# Shaping a nanobody against AerA

The nanobody covers a patch of helices and loops on AerA, a protein from Streptomycetaceae. The patch combines hydrophobic side chains, including phenylalanines, a leucine and a proline, with negatively charged glutamates. All structures and binding effects here are computed, not measured.

Target sequence: MDNEVRHSVTRIWEDVLRLDDLAAGDNFFELGGHSLSASQVISRIRDSLQVEVSLAAFFEYPTIAELAHFVARQRALAHADGPRREKGEG

Starting binder: EVQLVESGGGLVQPGRSLTLSCAASGFIEDIPMMGWYRQAPGKQRELVAAIIFQYLLYADSVKGRFTISRDNAKNSIYLQMNSLRPEDTALYYCAAKPGLSPNSDIYWGQGTQVTVSS

Residues are numbered sequentially along each chain. Each step mutates the template, meaning the best binder so far. The binder's three variable loops are CDR1, CDR2 and CDR3.

## 1. I52H and K97R

Binder I52, in CDR2, rests against target F29 and F59. K97, in CDR3, meets target P62 and forms a salt bridge with E66. The predicted effect of I52H with K97R on binding is an improvement, and both enter the template.

H52 contacts target F29 and hydrogen-bonds to E30. R97 keeps the lysine's partners, reaches F59 and hydrogen-bonds to the E60 backbone. Elsewhere, binder Y37 and L47 gain contacts, while F53 and P102 lose some. The added hydrogen bonds plausibly help, but neither mutation can be credited alone.

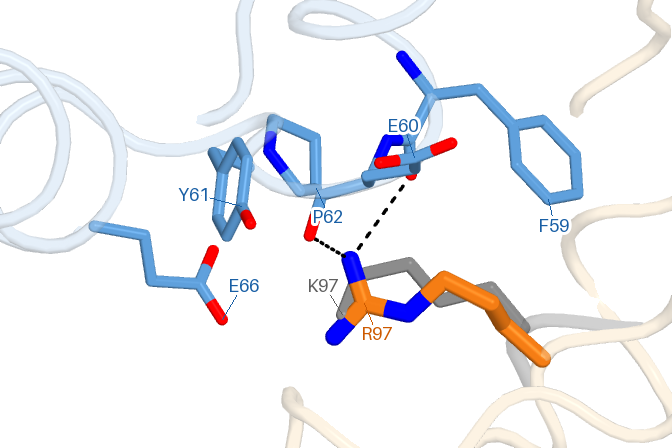
K97R beside target F59, E60, P62 and E66, with the old side chain gray, the new one orange and the target blue. Dashes in these pictures mark polar contacts in a single prediction; the text counts only contacts that most of the models share.

## 2. N103R

Binder N103, in CDR3, only grazes target E66. The prediction is that N103R weakens binding greatly, so the template stands.

The variant has no reliable placement on the target. Arginine near glutamate looks attractive, and the contacts do not explain the loss.

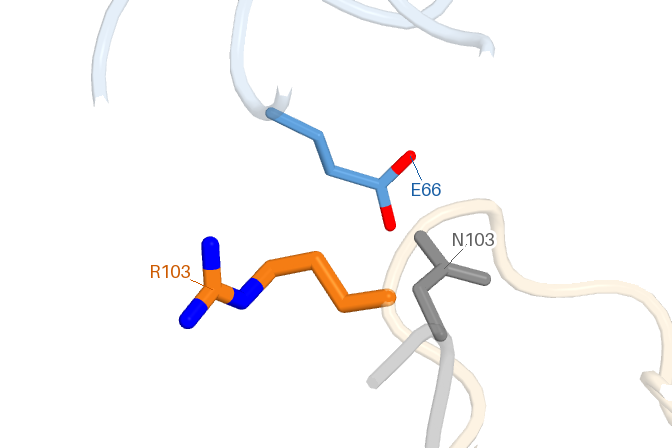
N103R near target E66.

## 3. L56K and D105Y

Binder L56, in CDR2, brushes target G33 and H34, while D105, in CDR3, has no lasting contact. Predicted affinity after L56K and D105Y stands above that of the template, and both are carried forward.

K56 lightly touches target H34 and S35, Y105 finds no steady partner, and binder L47 and A50 lose contact with target F59. These contacts do not explain the gain, though a more positive binder may suit this acidic surface.

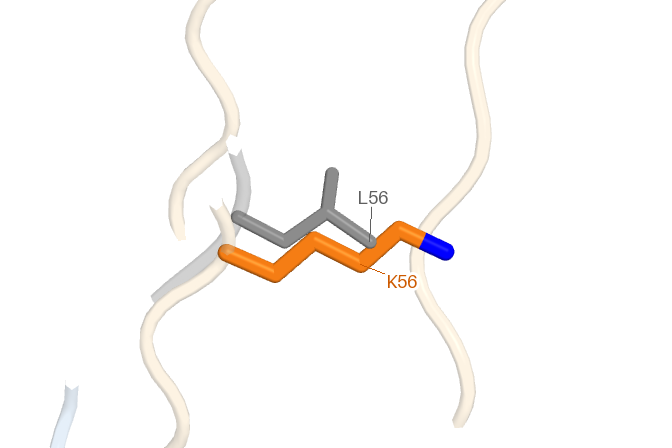
L56K, with no target residue close enough to draw.

## 4. M34H and Y55F

Binder M34, in CDR1, skims target F59, and Y55, in CDR2, lies against target F29 and G32. With M34H and Y55F, the binder is predicted to bind less tightly, and neither is kept.

The new histidine still skims F59, while the phenylalanine meets target F29 and E30. Binder L47 regains target F59. The cost could come from losing the tyrosine hydroxyl or from disturbing CDR1.

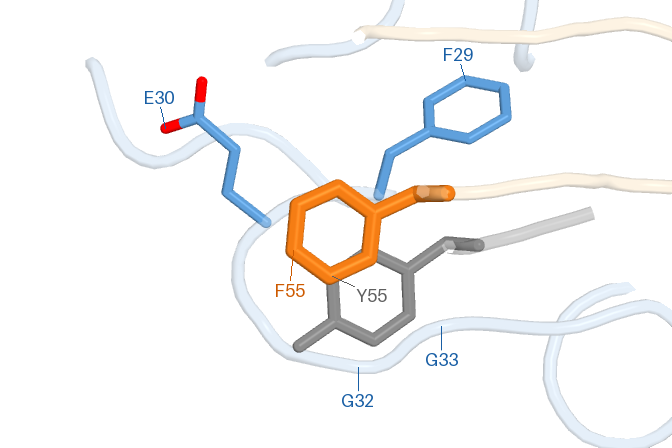
Y55F beside target F29, E30, G32 and G33.

## 5. M33W and F53Y

Binder M33, in CDR1, nestles among target F29, F59 and P62, while F53, in CDR2, just reaches target E30. The computed effect of M33W with F53Y, judged against the template, is a large reduction in binding. Both are discarded.

No dependable complex emerges. Tryptophan may be too bulky for the methionine's space, although F53Y could also contribute.

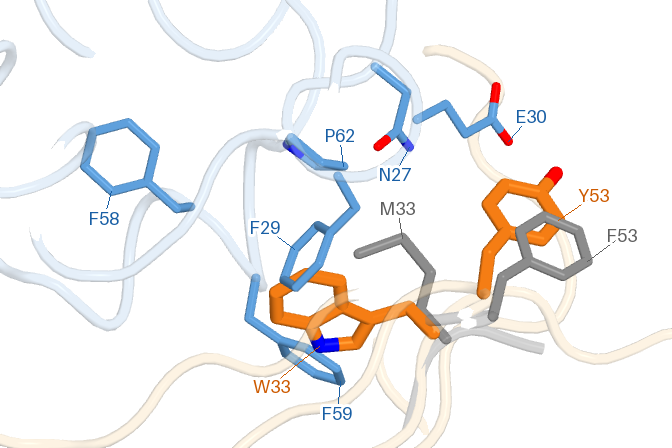
M33W and F53Y laid onto the template's pose, near target F29, E30, F59 and P62.

## 6. M33A

This mutation shortens the binder methionine that touches target F29, F59 and P62. M33A is expected to weaken binding, so methionine stays.

A33 reaches only F59, and binder H52 loses its hydrogen bond to target E30. The longer side chain probably fills a hydrophobic space and helps hold neighbouring contacts in place.

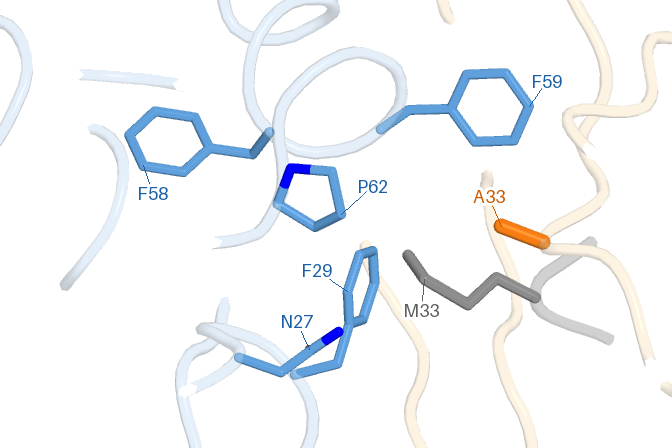
M33A beside target F29, F59 and P62.

## 7. Y55H and L57Y

In CDR2, binder Y55 contacts target F29 and G32, and L57 sits against target F29, H34 and L55. Modelled affinity after Y55H and L57Y stands far below that of the template, which is retained.

The binder's position becomes uncertain. Crowding by the larger ring at 57 is one possibility, but this pair cannot separate the two effects.

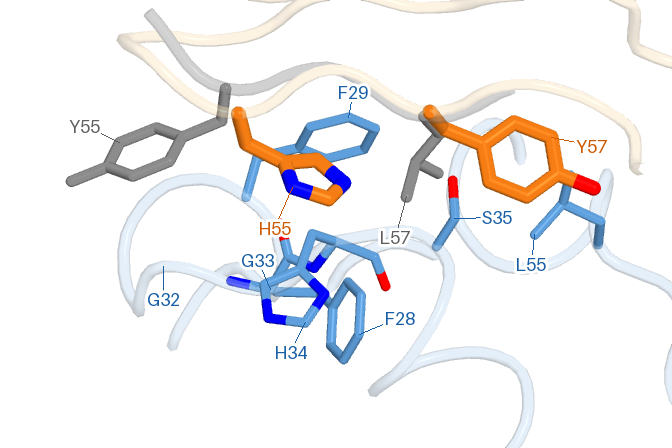
Y55H and L57Y laid onto the template's pose, near target F29, G32, H34 and L55.

## 8. H52Q and R97D

Binder H52 engages target F29 and E30, while R97 engages target F59, E60, P62 and E66. With H52Q and R97D, the binder is predicted to hold the target far less tightly, and both are dropped.

No trustworthy arrangement is found. Aspartate likely replaces the salt bridge with repulsion from the target's glutamates. The glutamine's share is unknown.

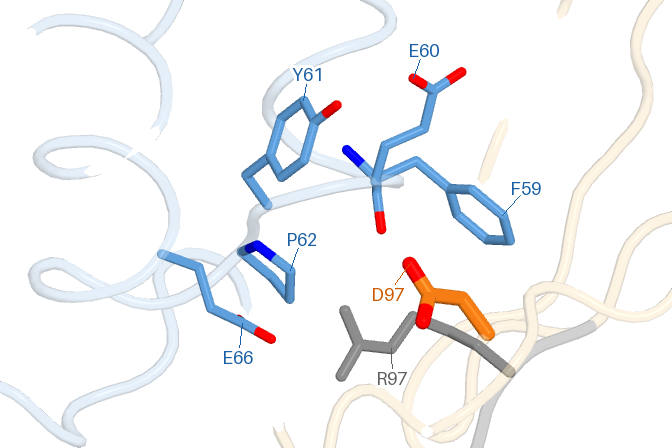
R97D laid onto the template's pose, near target F59, E60, P62 and E66.

## 9. G35N and G99S

Binder G35, in CDR1, grazes target F59, and G99, in CDR3, grazes target N27. The predicted effect of G35N with G99S is a steep reduction in binding, so the glycines remain.

The variant cannot be placed reliably. Glycine fits tight spaces and unusual backbone bends, and either property might matter here.

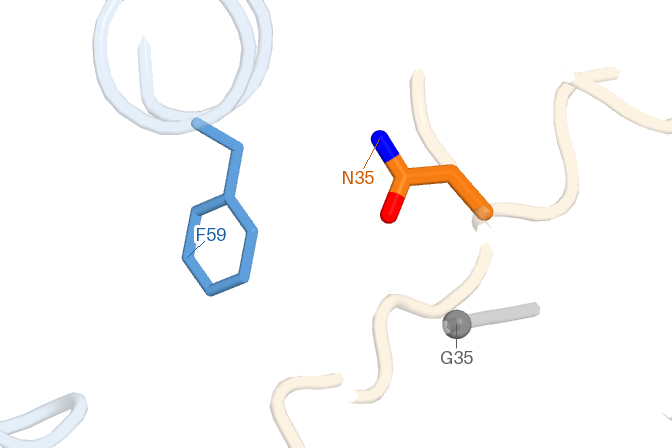
G35N near target F59.

## 10. L57D

Binder L57 lies among target F29, H34 and L55. The expectation is that L57D weakens binding severely, and leucine is kept.

No well-defined complex results. The likely reason is that aspartate gives up hydrophobic contact and puts a charge where water has limited access.

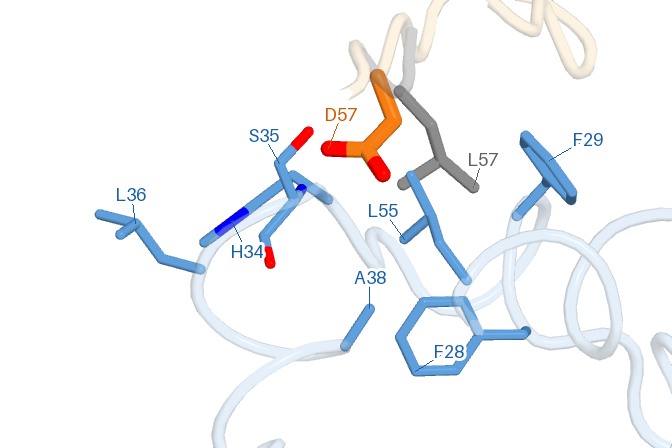
L57D laid onto the template's pose, near target F29, H34 and L55.

## 11. H52I and R97K

These mutations restore the starting residues. Binder H52 currently hydrogen-bonds to target E30, and R97 bonds to target E66 and the E60 backbone. Computed affinity after H52I and R97K stands far below the template's, so the reversal is rejected.

The binding geometry is unresolved. The loss supports the value of the hydrogen bonds from step 1, again without separating the positions.

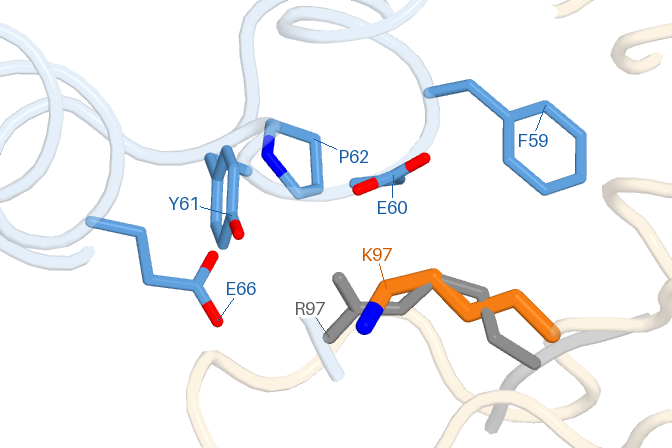
R97K beside target F59, E60, P62 and E66.

## 12. L57Y

Tyrosine now replaces binder L57, next to target F29, H34 and L55, with no accompanying mutation. With L57Y, the modelled binder binds much less tightly, and the template is unchanged.

No convincing placement appears. This mutation alone could account for step 7. Together with L57D, it suggests that the site needs both hydrophobicity and moderate size.

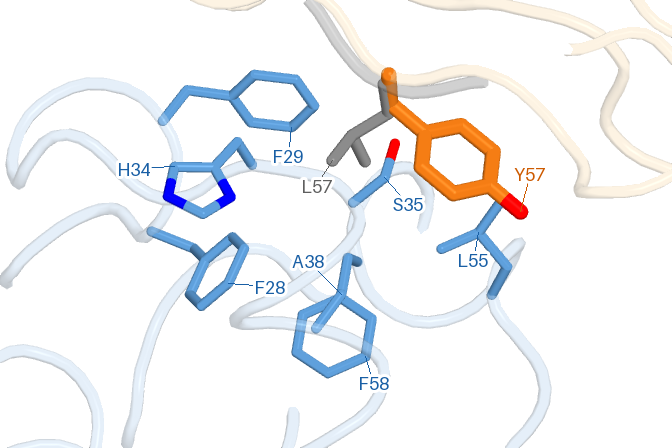
L57Y laid onto the template's pose, near target F29, H34 and L55.

## 13. Y58L

Binder Y58, in CDR2, makes a backbone hydrogen bond to target S35. The predicted effect of Y58L on binding is about neutral, and the template keeps tyrosine.

L58 makes the same bond, presumably because a main-chain interaction depends little on the side chain.

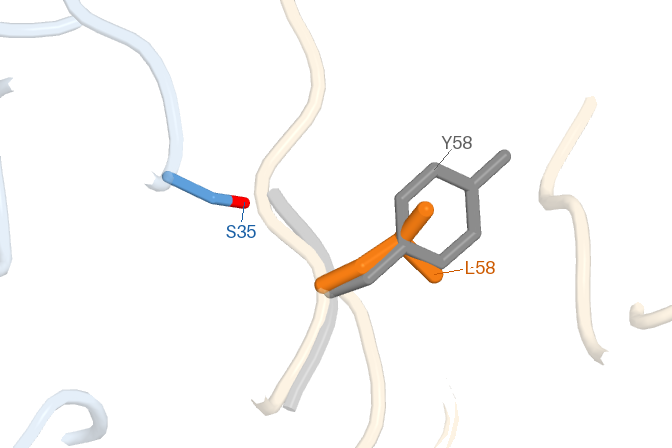
Y58L beside target S35.

## 14. Y55K and L57H

Binder Y55 and L57 both lean on target F29, with Y55 also meeting G32 and L57 meeting target H34 and L55. The prediction is that Y55K with L57H weakens binding sharply, so neither is adopted.

The new contacts cannot be assigned with confidence. Losing the leucine is a plausible cause, though the lysine may add to it.

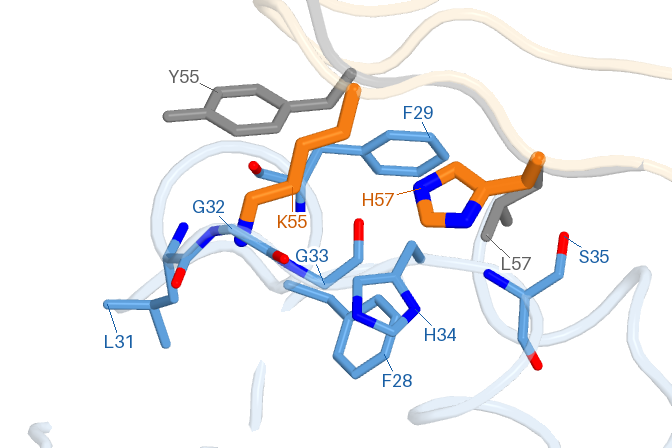
Y55K and L57H laid onto the template's pose, near target F29, G32 and H34.

## 15. A95Y and A96Y

At the base of CDR3, binder A95 presses against target F59, which A96 only brushes. Predicted affinity after A95Y and A96Y falls far below that of the template, so both alanines stay.

The variant finds no clear seat on the target. Two large rings probably crowd F59 or distort the loop.

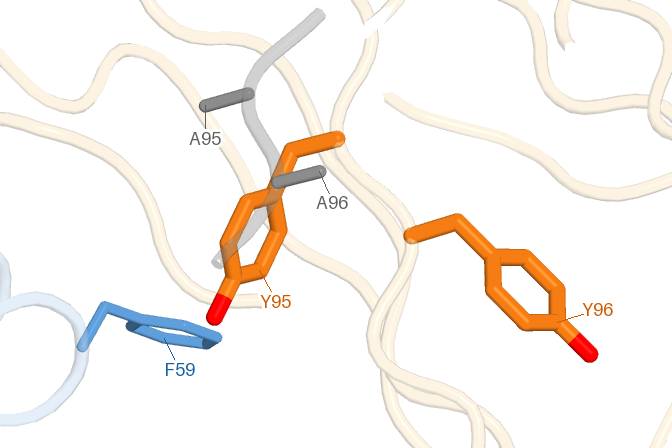
A95Y and A96Y near target F59.

## 16. Y55N

Binder Y55 rests on target F29 and G32. With Y55N, the binder is predicted to bind more tightly, and this becomes the template.

N55 still touches target F29 and now hydrogen-bonds to its backbone. Binder N103 also gains a backbone hydrogen bond to target E66. The short amide seems able to reach a main-chain partner that the long tyrosine misses.

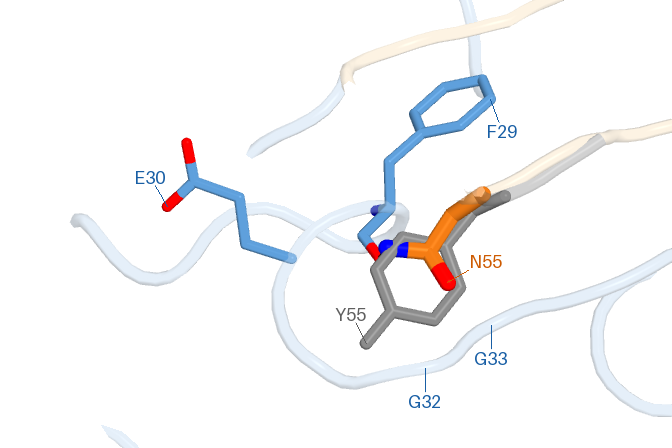
Y55N beside target F29, E30, G32 and G33.

## 17. M33L and L57N

Binder M33 contacts target F29, F59 and P62, and L57 contacts target F29, H34 and L55. The computed effect of M33L with L57N is a large reduction in binding, and the template stands.

No credible bound arrangement emerges. A polar amide probably suits position 57 poorly, and the effect of leucine at 33 cannot be judged separately.

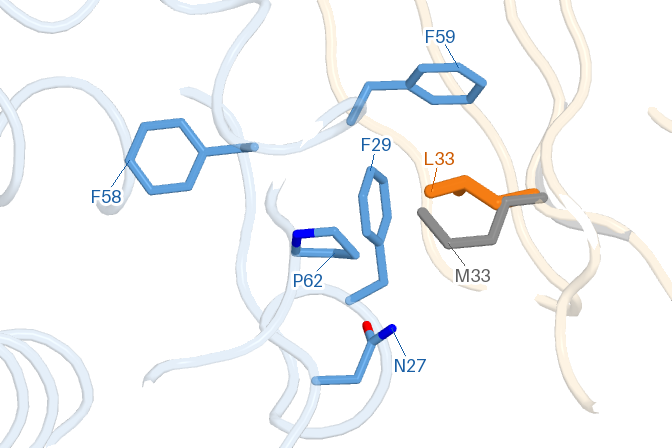
M33L laid onto the template's pose, near target F29, F59 and P62.

## What AerA wants from a binder

The best design comes from step 16 and carries I52H, Y55N, L56K, K97R and D105Y. Its predicted binding is far better than the starting binder's, with moderate confidence in the modelled interface.

Final binder: EVQLVESGGGLVQPGRSLTLSCAASGFIEDIPMMGWYRQAPGKQRELVAAIHFQNKLYADSVKGRFTISRDNAKNSIYLQMNSLRPEDTALYYCAARPGLSPNSYIYWGQGTQVTVSS

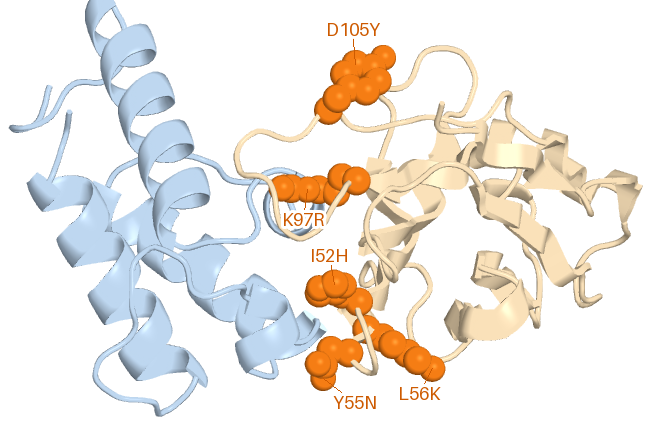
The final complex, with the target pale blue, the binder pale orange and side chains that differ from the start as orange spheres.

The predictions favor closely fitting hydrophobic side chains over target F29, L55, F59 and P62. On the binder, that means a long, flexible methionine at 33, leucine at 57 and a small alanine at 95, supported by Y37, L47, A50 and I106.

Around this core, they favor polar partners. Binder H52 and R97, tested only as a pair, engage target E30, E66 and the E60 backbone. Binder N55 bonds to the target F29 backbone, and Y37 to target E60. Binder position 58 works through its backbone and accepts tyrosine or leucine, while K56 and Y105 help jointly for no clear structural reason.

The predictions disfavor shortening binder M33 to alanine, placing a charged or bulky residue at 57, and arginine at 103. Paired mutations also warn, less specifically, against polar residues at 57, an acid at 97, large rings at 33, 95 and 96, and replacing the glycines at 35 and 99.